# Point mutations in a nanobody modelled against a bacterial HEPN domain-containing protein

Target, a bacterial HEPN domain-containing protein: MGRHRGRPRQTELRRAVSAAYYAIFHVLAACGANLLVGTTRAHRSQPAWRQTYRSLEHRQAKNQCNIRQVMNRFPADIQAFGEQFVAMQVRRHEADYDPLATFSRSTVQQWIDETEKVIDLFQKTQRLDRCAFAVFVLFKLRR

Starting binder, a nanobody (VHH) of 112 residues: EVQLVESGGGLVQAGGSLRLSCVASGISFRSYHNAWYRQPPGNERDWVATILARGYFYADSVKGRFTVSRDNAKNTLYLQMNSLEPEDTATYYCWDQRRQIWGQGTLVTVSS

The predicted pose of the binder on its target:
Amino acid sequence: MGRHRGRPRQTELRRAVSAAYYAIFHVLAACGANLLVGTTRAHRSQPAWRQTYRSLEHRQAKNQCNIRQVMNRFPADIQAFGEQFVAMQVRRHEADYDPLATFSRSTVQQWIDETEKVIDLFQKTQRLDRCAFAVFVLFKLRR
Amino acid sequence: EVQLVESGGGLVQAGGSLRLSCVASGISFRSYHNAWYRQPPGNERDWVATILARGYFYADSVKGRFTVSRDNAKNTLYLQMNSLEPEDTATYYCWDQRRQIWGQGTLVTVSS
Repeated sequence: MGRHRGRPRQTELRRAVSAAYYAIFHVLAACGANLLVGTTRAHRSQPAWRQTYRSLEHRQAKNQCNIRQVMNRFPADIQAFGEQFVAMQVRRHEADYDPLATFSRSTVQQWIDETEKVIDLFQKTQRLDRCAFAVFVLFKLRR
Repeated sequence: EVQLVESGGGLVQAGGSLRLSCVASGISFRSYHNAWYRQPPGNERDWVATILARGYFYADSVKGRFTVSRDNAKNTLYLQMNSLEPEDTATYYCWDQRRQIWGQGTLVTVSS
């Protein structure tokens, strides 16, 4: 137990960044599964729900959230969700794979707080808008 | 080309005020996430304030003294800094999350 604050704190901060990204990722995956398959066990196929939930792909979702022409058509709170999703994915990649990256506690806490706020606002948007967004990020649409 | 340009930095005595501006060229500030960061001499860039479509956040060290605002008609992000302290000395950078871009920075020096 001779470890001092430096190394455990960076490991802890890296895990926190990754956790914040997976929180917003799981919110989006659940949004898609709930809206396309159904929210209640009595009225949905559990295997279809699980398959839809697991169909969200990190890279594709990021690419779709970067398509400004389409994203501009969504309400502000959904646009902010997409922007936060992209930013947190980039940050998670650094936290998971860049051994030279360093993170300050105040900045990581801010990213967590922003992510929580963005998720809260997203979940309060109109169901129809969230459904359209979930379809857009889950499926690469032509045209 | 999309660029962010900060201005309004300078030398100010402790207790004084400055207003920083960040002007976006070639784009509209219809971003839903803009922020200010600062890098003190010899230290890492650290978060200062964020403005969302709805709501804003401030670092504990600047709460009550700094105010972030955005004027989309002028494509400008602002940071009003009051009651400045020597520890606020840093290069201040604006951030646009939608485009994942930084400005070039503006130096603020607070003397006692």

The starting nanobody sits on a largely helical surface of the target that is rich in charged and polar side chains. CDR1 reaches target Ala76, Gln79, Gln84 and Glu114. CDR2 covers target Gln110, Asp113, Glu114 and Lys117 and forms a salt bridge with Asp77. CDR3 lies along target Arg68, Asn72, Glu83, Gln84, Ala87 and Arg91, while framework residues meet the stretch from target Ser104 to Trp111. Numbering is sequential along each chain and follows no antibody scheme.

Every structure and effect below comes from computational prediction, and none has been confirmed by experiment. Each mutant carries one mutation in the nanobody and is compared with the current lead, the best design up to that point.

## Mutant 1: Gln97 to Arg

Gln97 to Arg, in CDR3, is predicted to be strongly destabilizing for binding. In the starting design, Gln97 rests against target Glu83 and Ala87 and forms hydrogen bonds with target Gln84 and Arg91. The mutant cannot be placed reliably on the target, so its contacts are unknown. A glutamine amide both donates and accepts hydrogen bonds, whereas arginine is longer, positively charged and only a donor, so it probably cannot take over these interactions. The starting design remains the current lead.

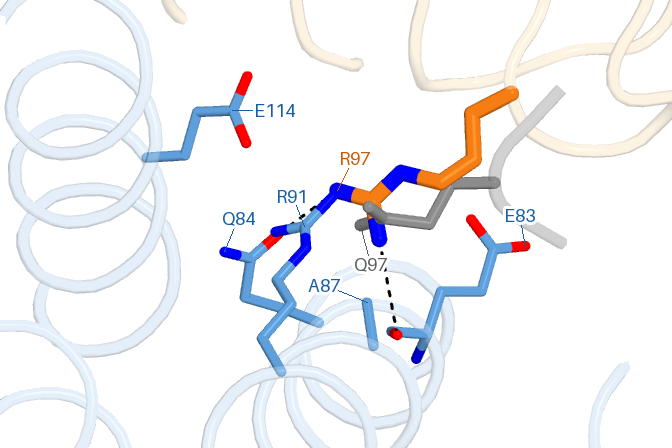
Gln97 to Arg, with the old side chain in gray, the new one in orange and target Glu83, Gln84, Ala87, Arg91 and Glu114 in blue. In every panel, a dashed line is a polar contact in that particular model; some don't hold up in repeat predictions, and the text doesn't count them.

## Mutant 2: Arg54 to Phe

Arg54 to Phe, in CDR2, greatly weakens the modelled interaction with the target. Arg54 forms the salt bridge with target Asp77, and with phenylalanine in its place no dependable complex emerges. A likely reason is that a nonpolar ring offers the carboxylate neither a countercharge nor a hydrogen bond. Arg54 is retained.

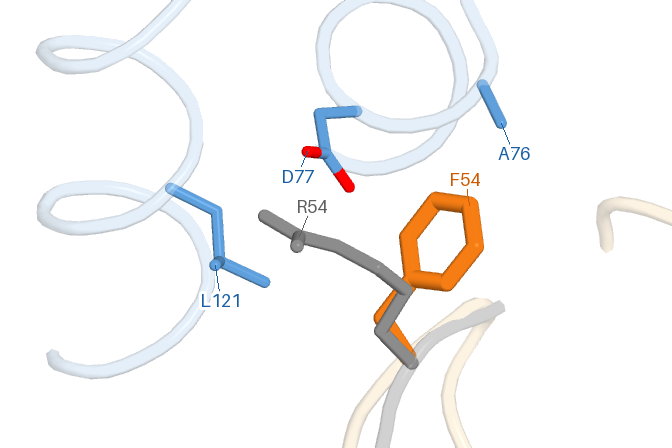
Arg54 to Phe, with target Ala76, Asp77 and Leu121.

## Mutant 3: Gln100 to Gly

Gln100 to Gly, in CDR3, seems from the prediction to hurt binding. Gln100 only grazes target Ala87 and Val90, and the mutant's position on the target is uncertain. Such light contacts do little to explain the loss. Glycine may make the loop more flexible and so unsettle its neighbours, binder Gln97 and Arg98. The mutation is dropped.

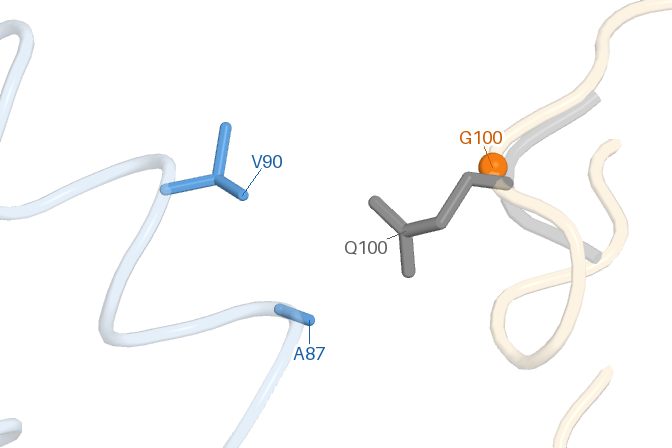
Gln100 to Gly, superimposed on the earlier design's pose, with target Ala87 and Val90.

## Mutant 4: Leu52 to Phe

Predicted affinity for the target improves after Leu52 to Phe, in CDR2. Leu52 lies against target Lys117 alone, while Phe52 reaches both Lys117 and Val118. The hydrocarbon part of a lysine and an adjacent valine make a small nonpolar patch, which the broader ring plausibly covers better.

Other contacts change as well. Binder Glu44 now meets target Thr102 and Phe103, and binder Asp46 settles against target Ser104. Hydrogen bonds are lost from binder His33 to target Gln84 and from binder Thr50 to target Gln110 and Glu114. The mutant comes out ahead despite these losses and becomes the current lead.

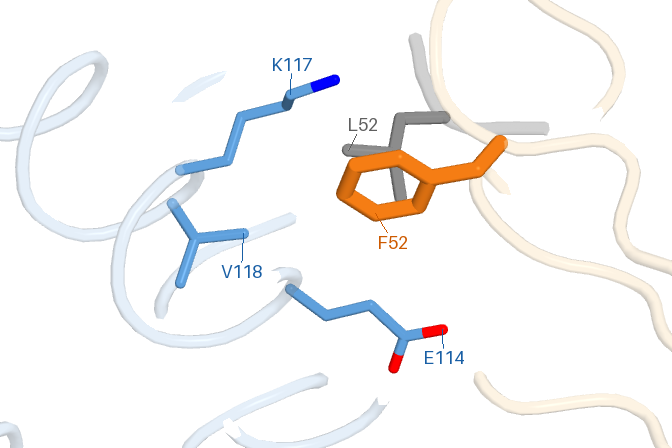
Leu52 to Phe, with target Glu114, Lys117 and Val118.

## Mutant 5: Gln97 to Lys

Gln97 to Lys is computed to be strongly destabilizing for binding. In the current lead, Gln97 still lies against target Glu83 and Ala87 and keeps its hydrogen bond to Gln84. The lysine mutant has no well-defined binding mode. As with arginine, a long, basic side chain appears to be a poor substitute for an amide that is engaged with the target. Gln97 stays.

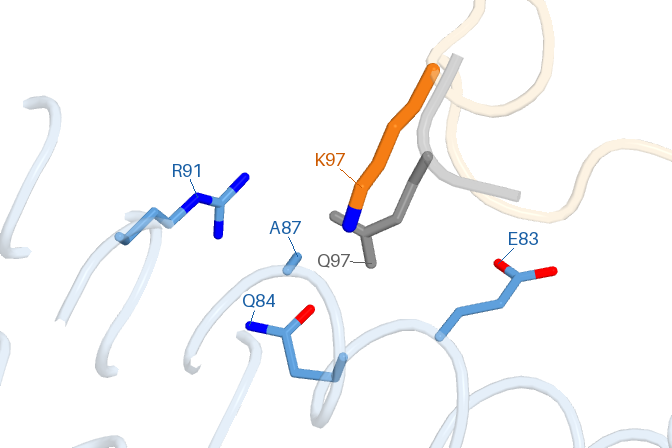
Gln97 to Lys, with target Glu83, Gln84, Ala87 and Arg91.

## Mutant 6: Arg98 to Gln

Arg98 to Gln, in CDR3, sharply weakens the predicted interaction. Arg98 lies against target Arg68 and Glu83 and forms a hydrogen bond with Asn72. Removing a positive charge from beside Arg68 might look helpful, but the mutant yields no trustworthy complex. The reach of arginine and its attraction to Glu83 probably outweigh the repulsion, and the current lead keeps Arg98.

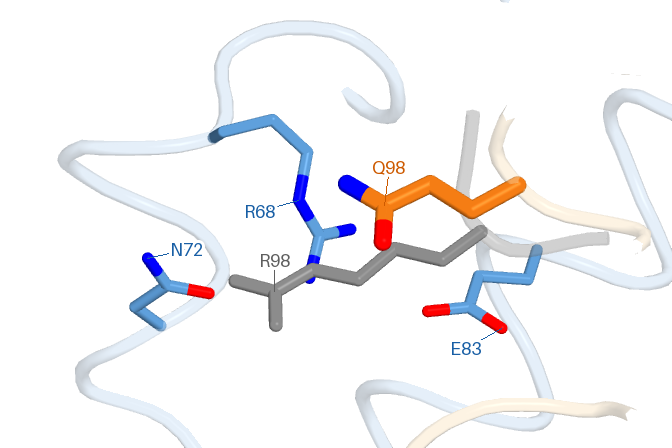
Arg98 to Gln, with target Arg68, Asn72 and Glu83.

## Mutant 7: Thr50 to Ile

Thr50 to Ile, in CDR2, appears to hurt modelled binding badly. Thr50 makes only slight contact with target Glu114 in the current lead, and the mutant's placement is unresolved. That contact alone does not account for so large an effect. Isoleucine keeps the branched shape but trades the hydroxyl for extra hydrocarbon, which may be unwelcome beside a carboxylate. The mutation is not kept.

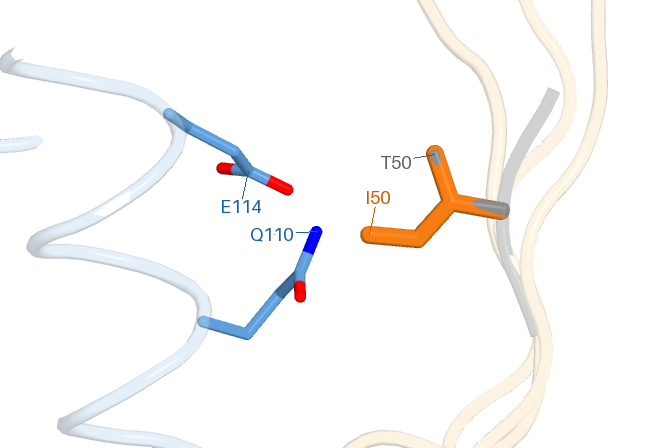
Thr50 to Ile, overlaid on the earlier design's pose, with target Gln110 and Glu114.

## Mutant 8: Phe52 to Glu

Expected affinity is much reduced after Phe52 to Glu. The ring that covers target Lys117 and Val118 is removed, and no reliable pose is found. Glutamate could in principle pair with Lys117, but it also brings a negative charge toward Val118 and the acidic Glu114. Together with the leucine result, this suggests that the position rewards nonpolar surface. Phe52 is retained.

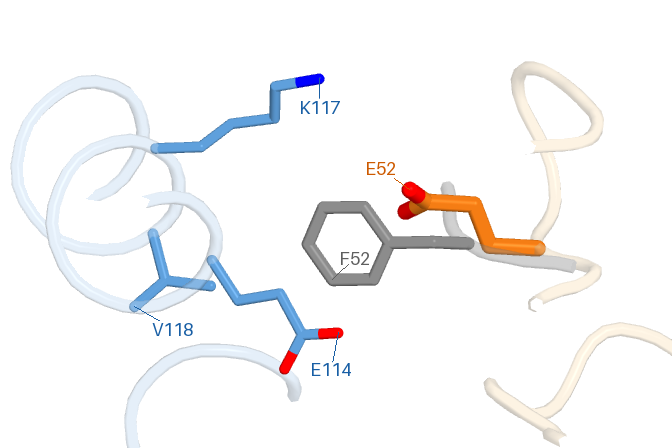
Phe52 to Glu, placed on the earlier design's pose, with target Glu114, Lys117 and Val118.

## Mutant 9: Arg54 to Met

Arg54 to Met is strongly destabilizing for binding in the model. In the current lead, Arg54 shows no steady salt bridge and merely brushes target Leu121. Methionine might seem a good partner for a leucine, yet the mutant cannot be positioned with confidence. The visible contact does not explain this, although both nonpolar replacements have now fared poorly, which hints at a need for a polar group here. The current lead is unchanged.

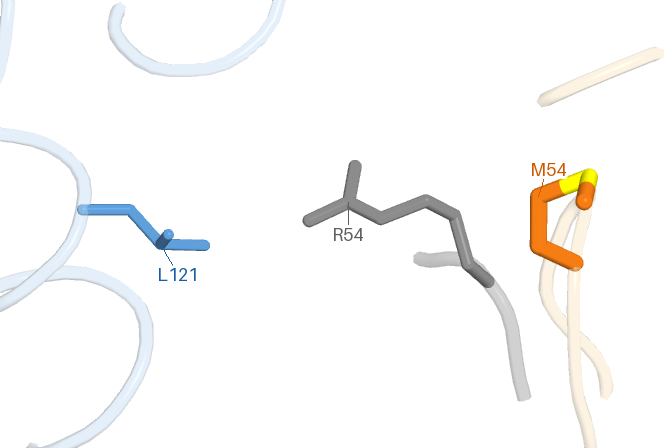
Arg54 to Met, superimposed on the earlier design's pose, with target Leu121.

## Mutant 10: Ser31 to Gly

Ser31 to Gly, in CDR1, strengthens the predicted interaction with the target. Ser31 has a marginal contact with target Glu83, and Gly31 has no persistent contact at all. Elsewhere, binder Asp46 stops resting against target Ser104. These changes do not explain the gain, though glycine may let the loop adopt a more comfortable backbone shape. This mutant, carrying Gly31 and Phe52, becomes the current lead.

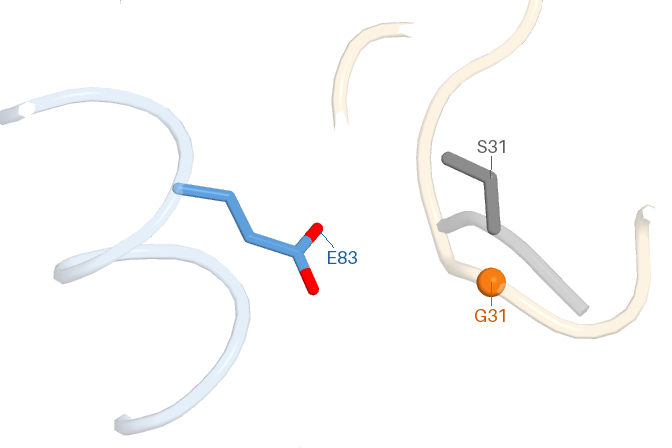
Ser31 to Gly, with target Glu83.

## Mutant 11: His33 to Thr

His33 to Thr, in CDR1, seems to do substantial harm to computed binding. His33 lies against target Glu114 and forms a hydrogen bond with it, whereas the mutant gives no credible arrangement on the target. Threonine can also form hydrogen bonds, but it is probably too short to replace the reach and surface of the imidazole ring. His33 stays.

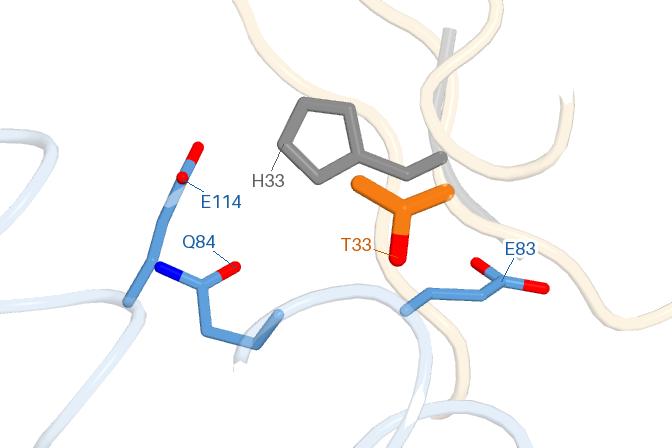
His33 to Thr, with target Glu83, Gln84 and Glu114.

## Mutant 12: Gln97 to Lys

Predicted affinity is again much reduced after Gln97 to Lys, now made in the lead that carries Gly31. Gln97's contacts with target Glu83 and Ala87 and its hydrogen bond to Gln84 disappear, and Lys97 sits near the like charge of target Arg91.

The nanobody also shifts. Binder Thr50 gains a hydrogen bond to target Gln110, and binder Phe52 and Phe57 meet target Gln84 and Asp113, respectively. Binder His33 no longer rests on target Glu114, binder Tyr37 loses its hydrogen bond to target Trp111, and binder Glu44 leaves target Ser104. The new contacts apparently fail to compensate for the lost ones, and the mutation is discarded.

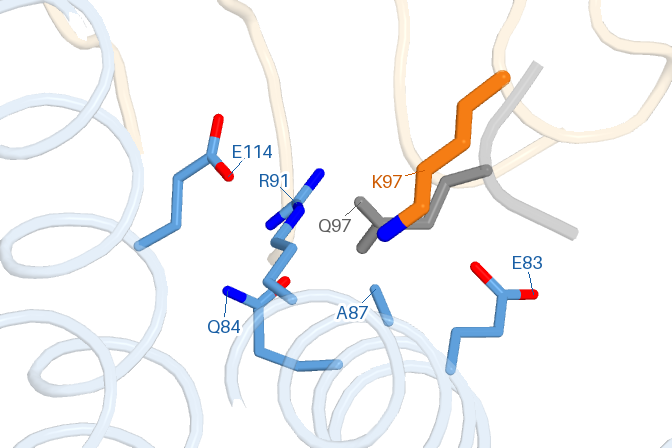
Gln97 to Lys, with target Glu83, Gln84, Ala87, Arg91 and Glu114.

## Mutant 13: Phe57 to Val

Phe57 to Val, in CDR2, is predicted to be stabilizing for binding. Phe57 lies against target Lys117 only, while the smaller Val57 fits against Asp113, Glu114 and Lys117 as the nanobody moves to a new pose. Binder Tyr37 gains a hydrogen bond to target Gln110, and binder Thr50 now both rests on and hydrogen-bonds to target Glu114. In exchange, binder His33 loses its contacts with Glu114, and binder Tyr32 no longer lies against target Gln79.

Removing the bulky ring may allow this part of CDR2 to sit closer to the helix. The mutant becomes the current lead, with Gly31, Phe52 and Val57.

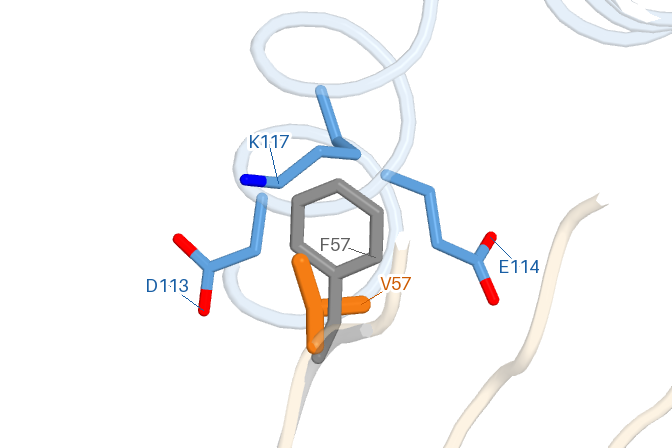
Phe57 to Val, with the previous binder superimposed on the mutant's pose and target Asp113, Glu114 and Lys117 drawn.

## Mutant 14: Arg54 to Ser

Arg54 to Ser leaves the modelled interaction essentially as it was. In the current lead, Arg54 again forms a salt bridge with target Asp77, and Ser54 replaces it with a hydrogen bond to the same residue. A polar partner for Asp77 thus seems sufficient, even without a positive charge. This fits the poor results with phenylalanine and methionine, although those were made in earlier leads. With no clear gain, Arg54 is retained.

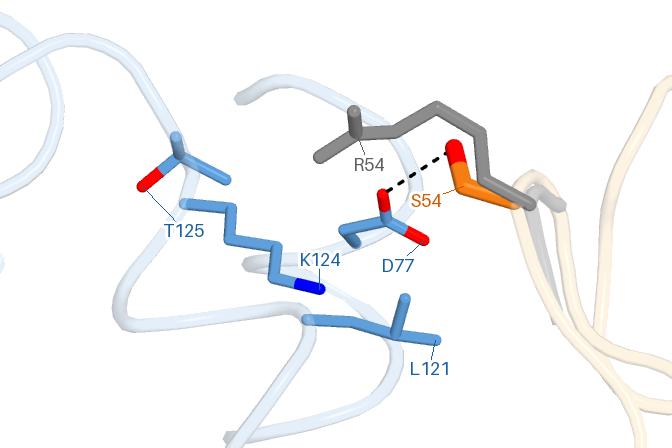
Arg54 to Ser, with target Asp77, Leu121, Lys124 and Thr125.

## Mutant 15: Gln97 to Lys

Gln97 to Lys, made in the lead that carries Val57, seems not to matter for predicted binding. In this pose Gln97 has no lasting contact with the target. Lys97 again lies near target Arg91, and binder Tyr32 regains its contact with target Gln79.

Because the like charges are tolerated here, repulsion alone is unlikely to explain the earlier results at this position. The cost more probably came from losing glutamine's contacts, which this lead no longer uses. The current lead keeps Gln97.

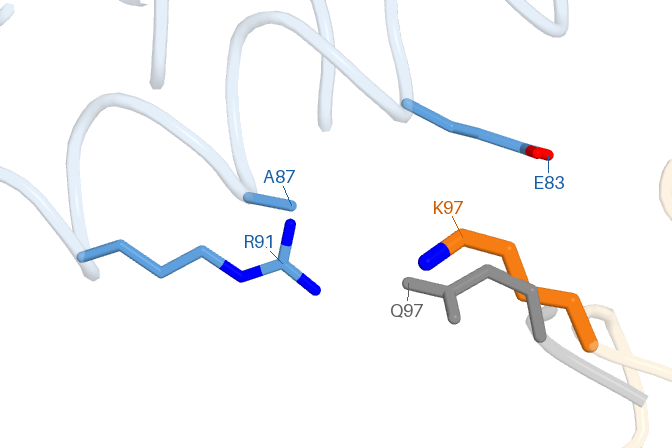
Gln97 to Lys, with target Glu83, Ala87 and Arg91.

## Mutant 16: Arg30 to Ala

Computed affinity is about the same after Arg30 to Ala, in CDR1. Neither side chain makes a stable contact with the target, so removing the long, charged group presumably takes little from the interface. The mutation is not carried forward.

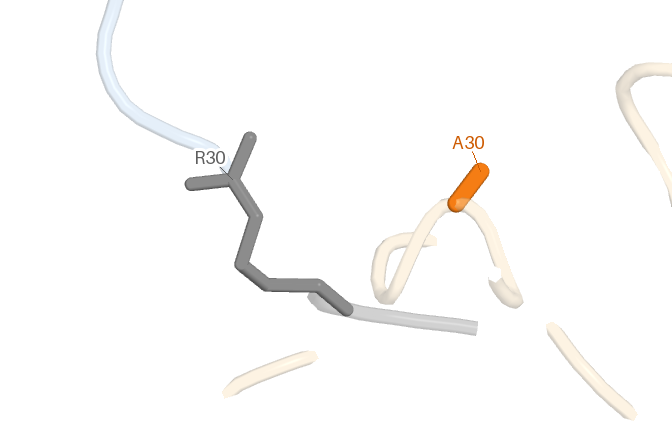
Arg30 to Ala, with the previous binder superimposed on the mutant's pose and no target residue close enough to draw.

## Mutant 17: Tyr56 to Glu

Tyr56 to Glu, in CDR2, is roughly neutral for binding in the prediction. Both residues only skim target Lys117, and the added negative charge forms no salt bridge with it. The side chain appears too peripheral for its chemistry to count for much. Tyr56 stays.

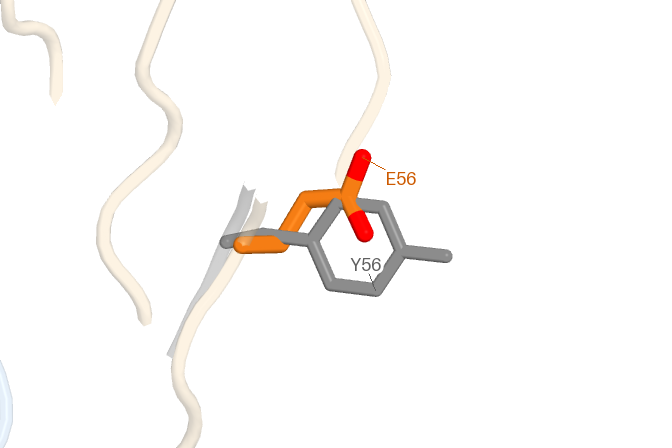
Tyr56 to Glu, with no target residue near enough to be shown.

## Mutant 18: Tyr56 to Pro

Tyr56 to Pro weakens the predicted interaction with the target. Pro56 keeps the same faint contact with target Lys117, and binder Arg54 additionally rests against target Asp77, so the contacts do not explain the decline. Since glutamate is tolerated, the cause may lie in the backbone. Proline restricts its rotation and removes an amide hydrogen, which could strain the segment carrying binder Phe52 and Val57. The mutation is dropped.

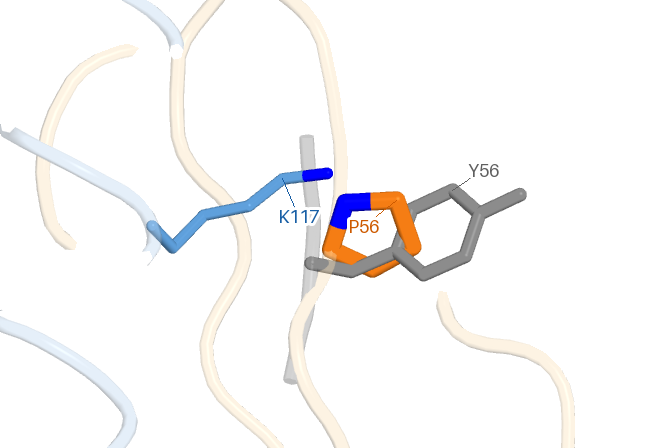
Tyr56 to Pro, with target Lys117.

## The final design

The best design overall carries Ser31 to Gly, Leu52 to Phe and Phe57 to Val. It is predicted to bind far better than the starting nanobody, and its interface is modelled with confidence.

Final sequence: EVQLVESGGGLVQAGGSLRLSCVASGISFRGYHNAWYRQPPGNERDWVATIFARGYVYADSVKGRFTVSRDNAKNTLYLQMNSLEPEDTATYYCWDQRRQIWGQGTLVTVSS

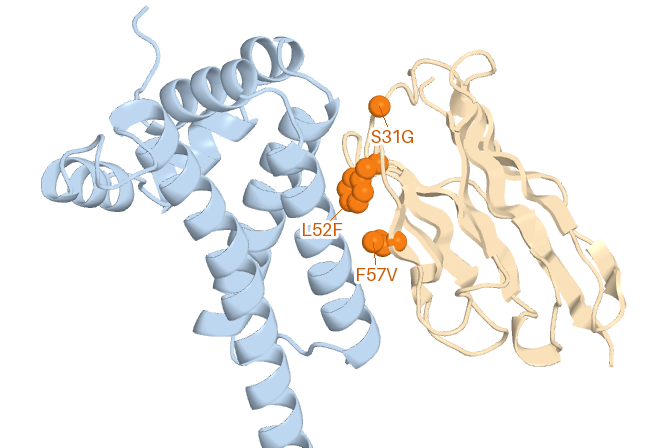
The whole final complex, with the target in pale blue, the binder in pale orange and the side chains that differ from the start as orange spheres.

## What this target wants from a binder

The predictions favor an interface centred on CDR2. Position 52 suits a large nonpolar side chain, and in the final complex Phe52 covers target Ala80, Glu114, Lys117, Val118 and Leu121. Position 57 does better with compact valine than with phenylalanine against target Asp113, Glu114 and Lys117.

Polar contacts surround this core. The predictions favor a small hydroxyl-bearing residue at binder position 50 for target Glu114, and a hydrogen-bond donor, either arginine or serine, at position 54 for target Asp77. They also favor arginine at position 98, which ends with a salt bridge to target Glu83 and a hydrogen bond to Gln79 despite the nearby Arg68. Framework Tyr37 and Trp47 both engage target Gln110, though neither was varied. Glycine is preferred to serine at binder position 31, for reasons the contacts do not reveal.

The predictions argue against glutamate at binder position 52, nonpolar replacements at 50 and 54, glutamine at 98, proline at 56 and glycine at 100. Replacing His33 or Gln97 is costly in poses where they touch the target. In the final pose, alanine at 30, glutamate at 56 and lysine at 97 are each tolerated, so the expected cost of a mutation is best reassessed whenever the binder shifts.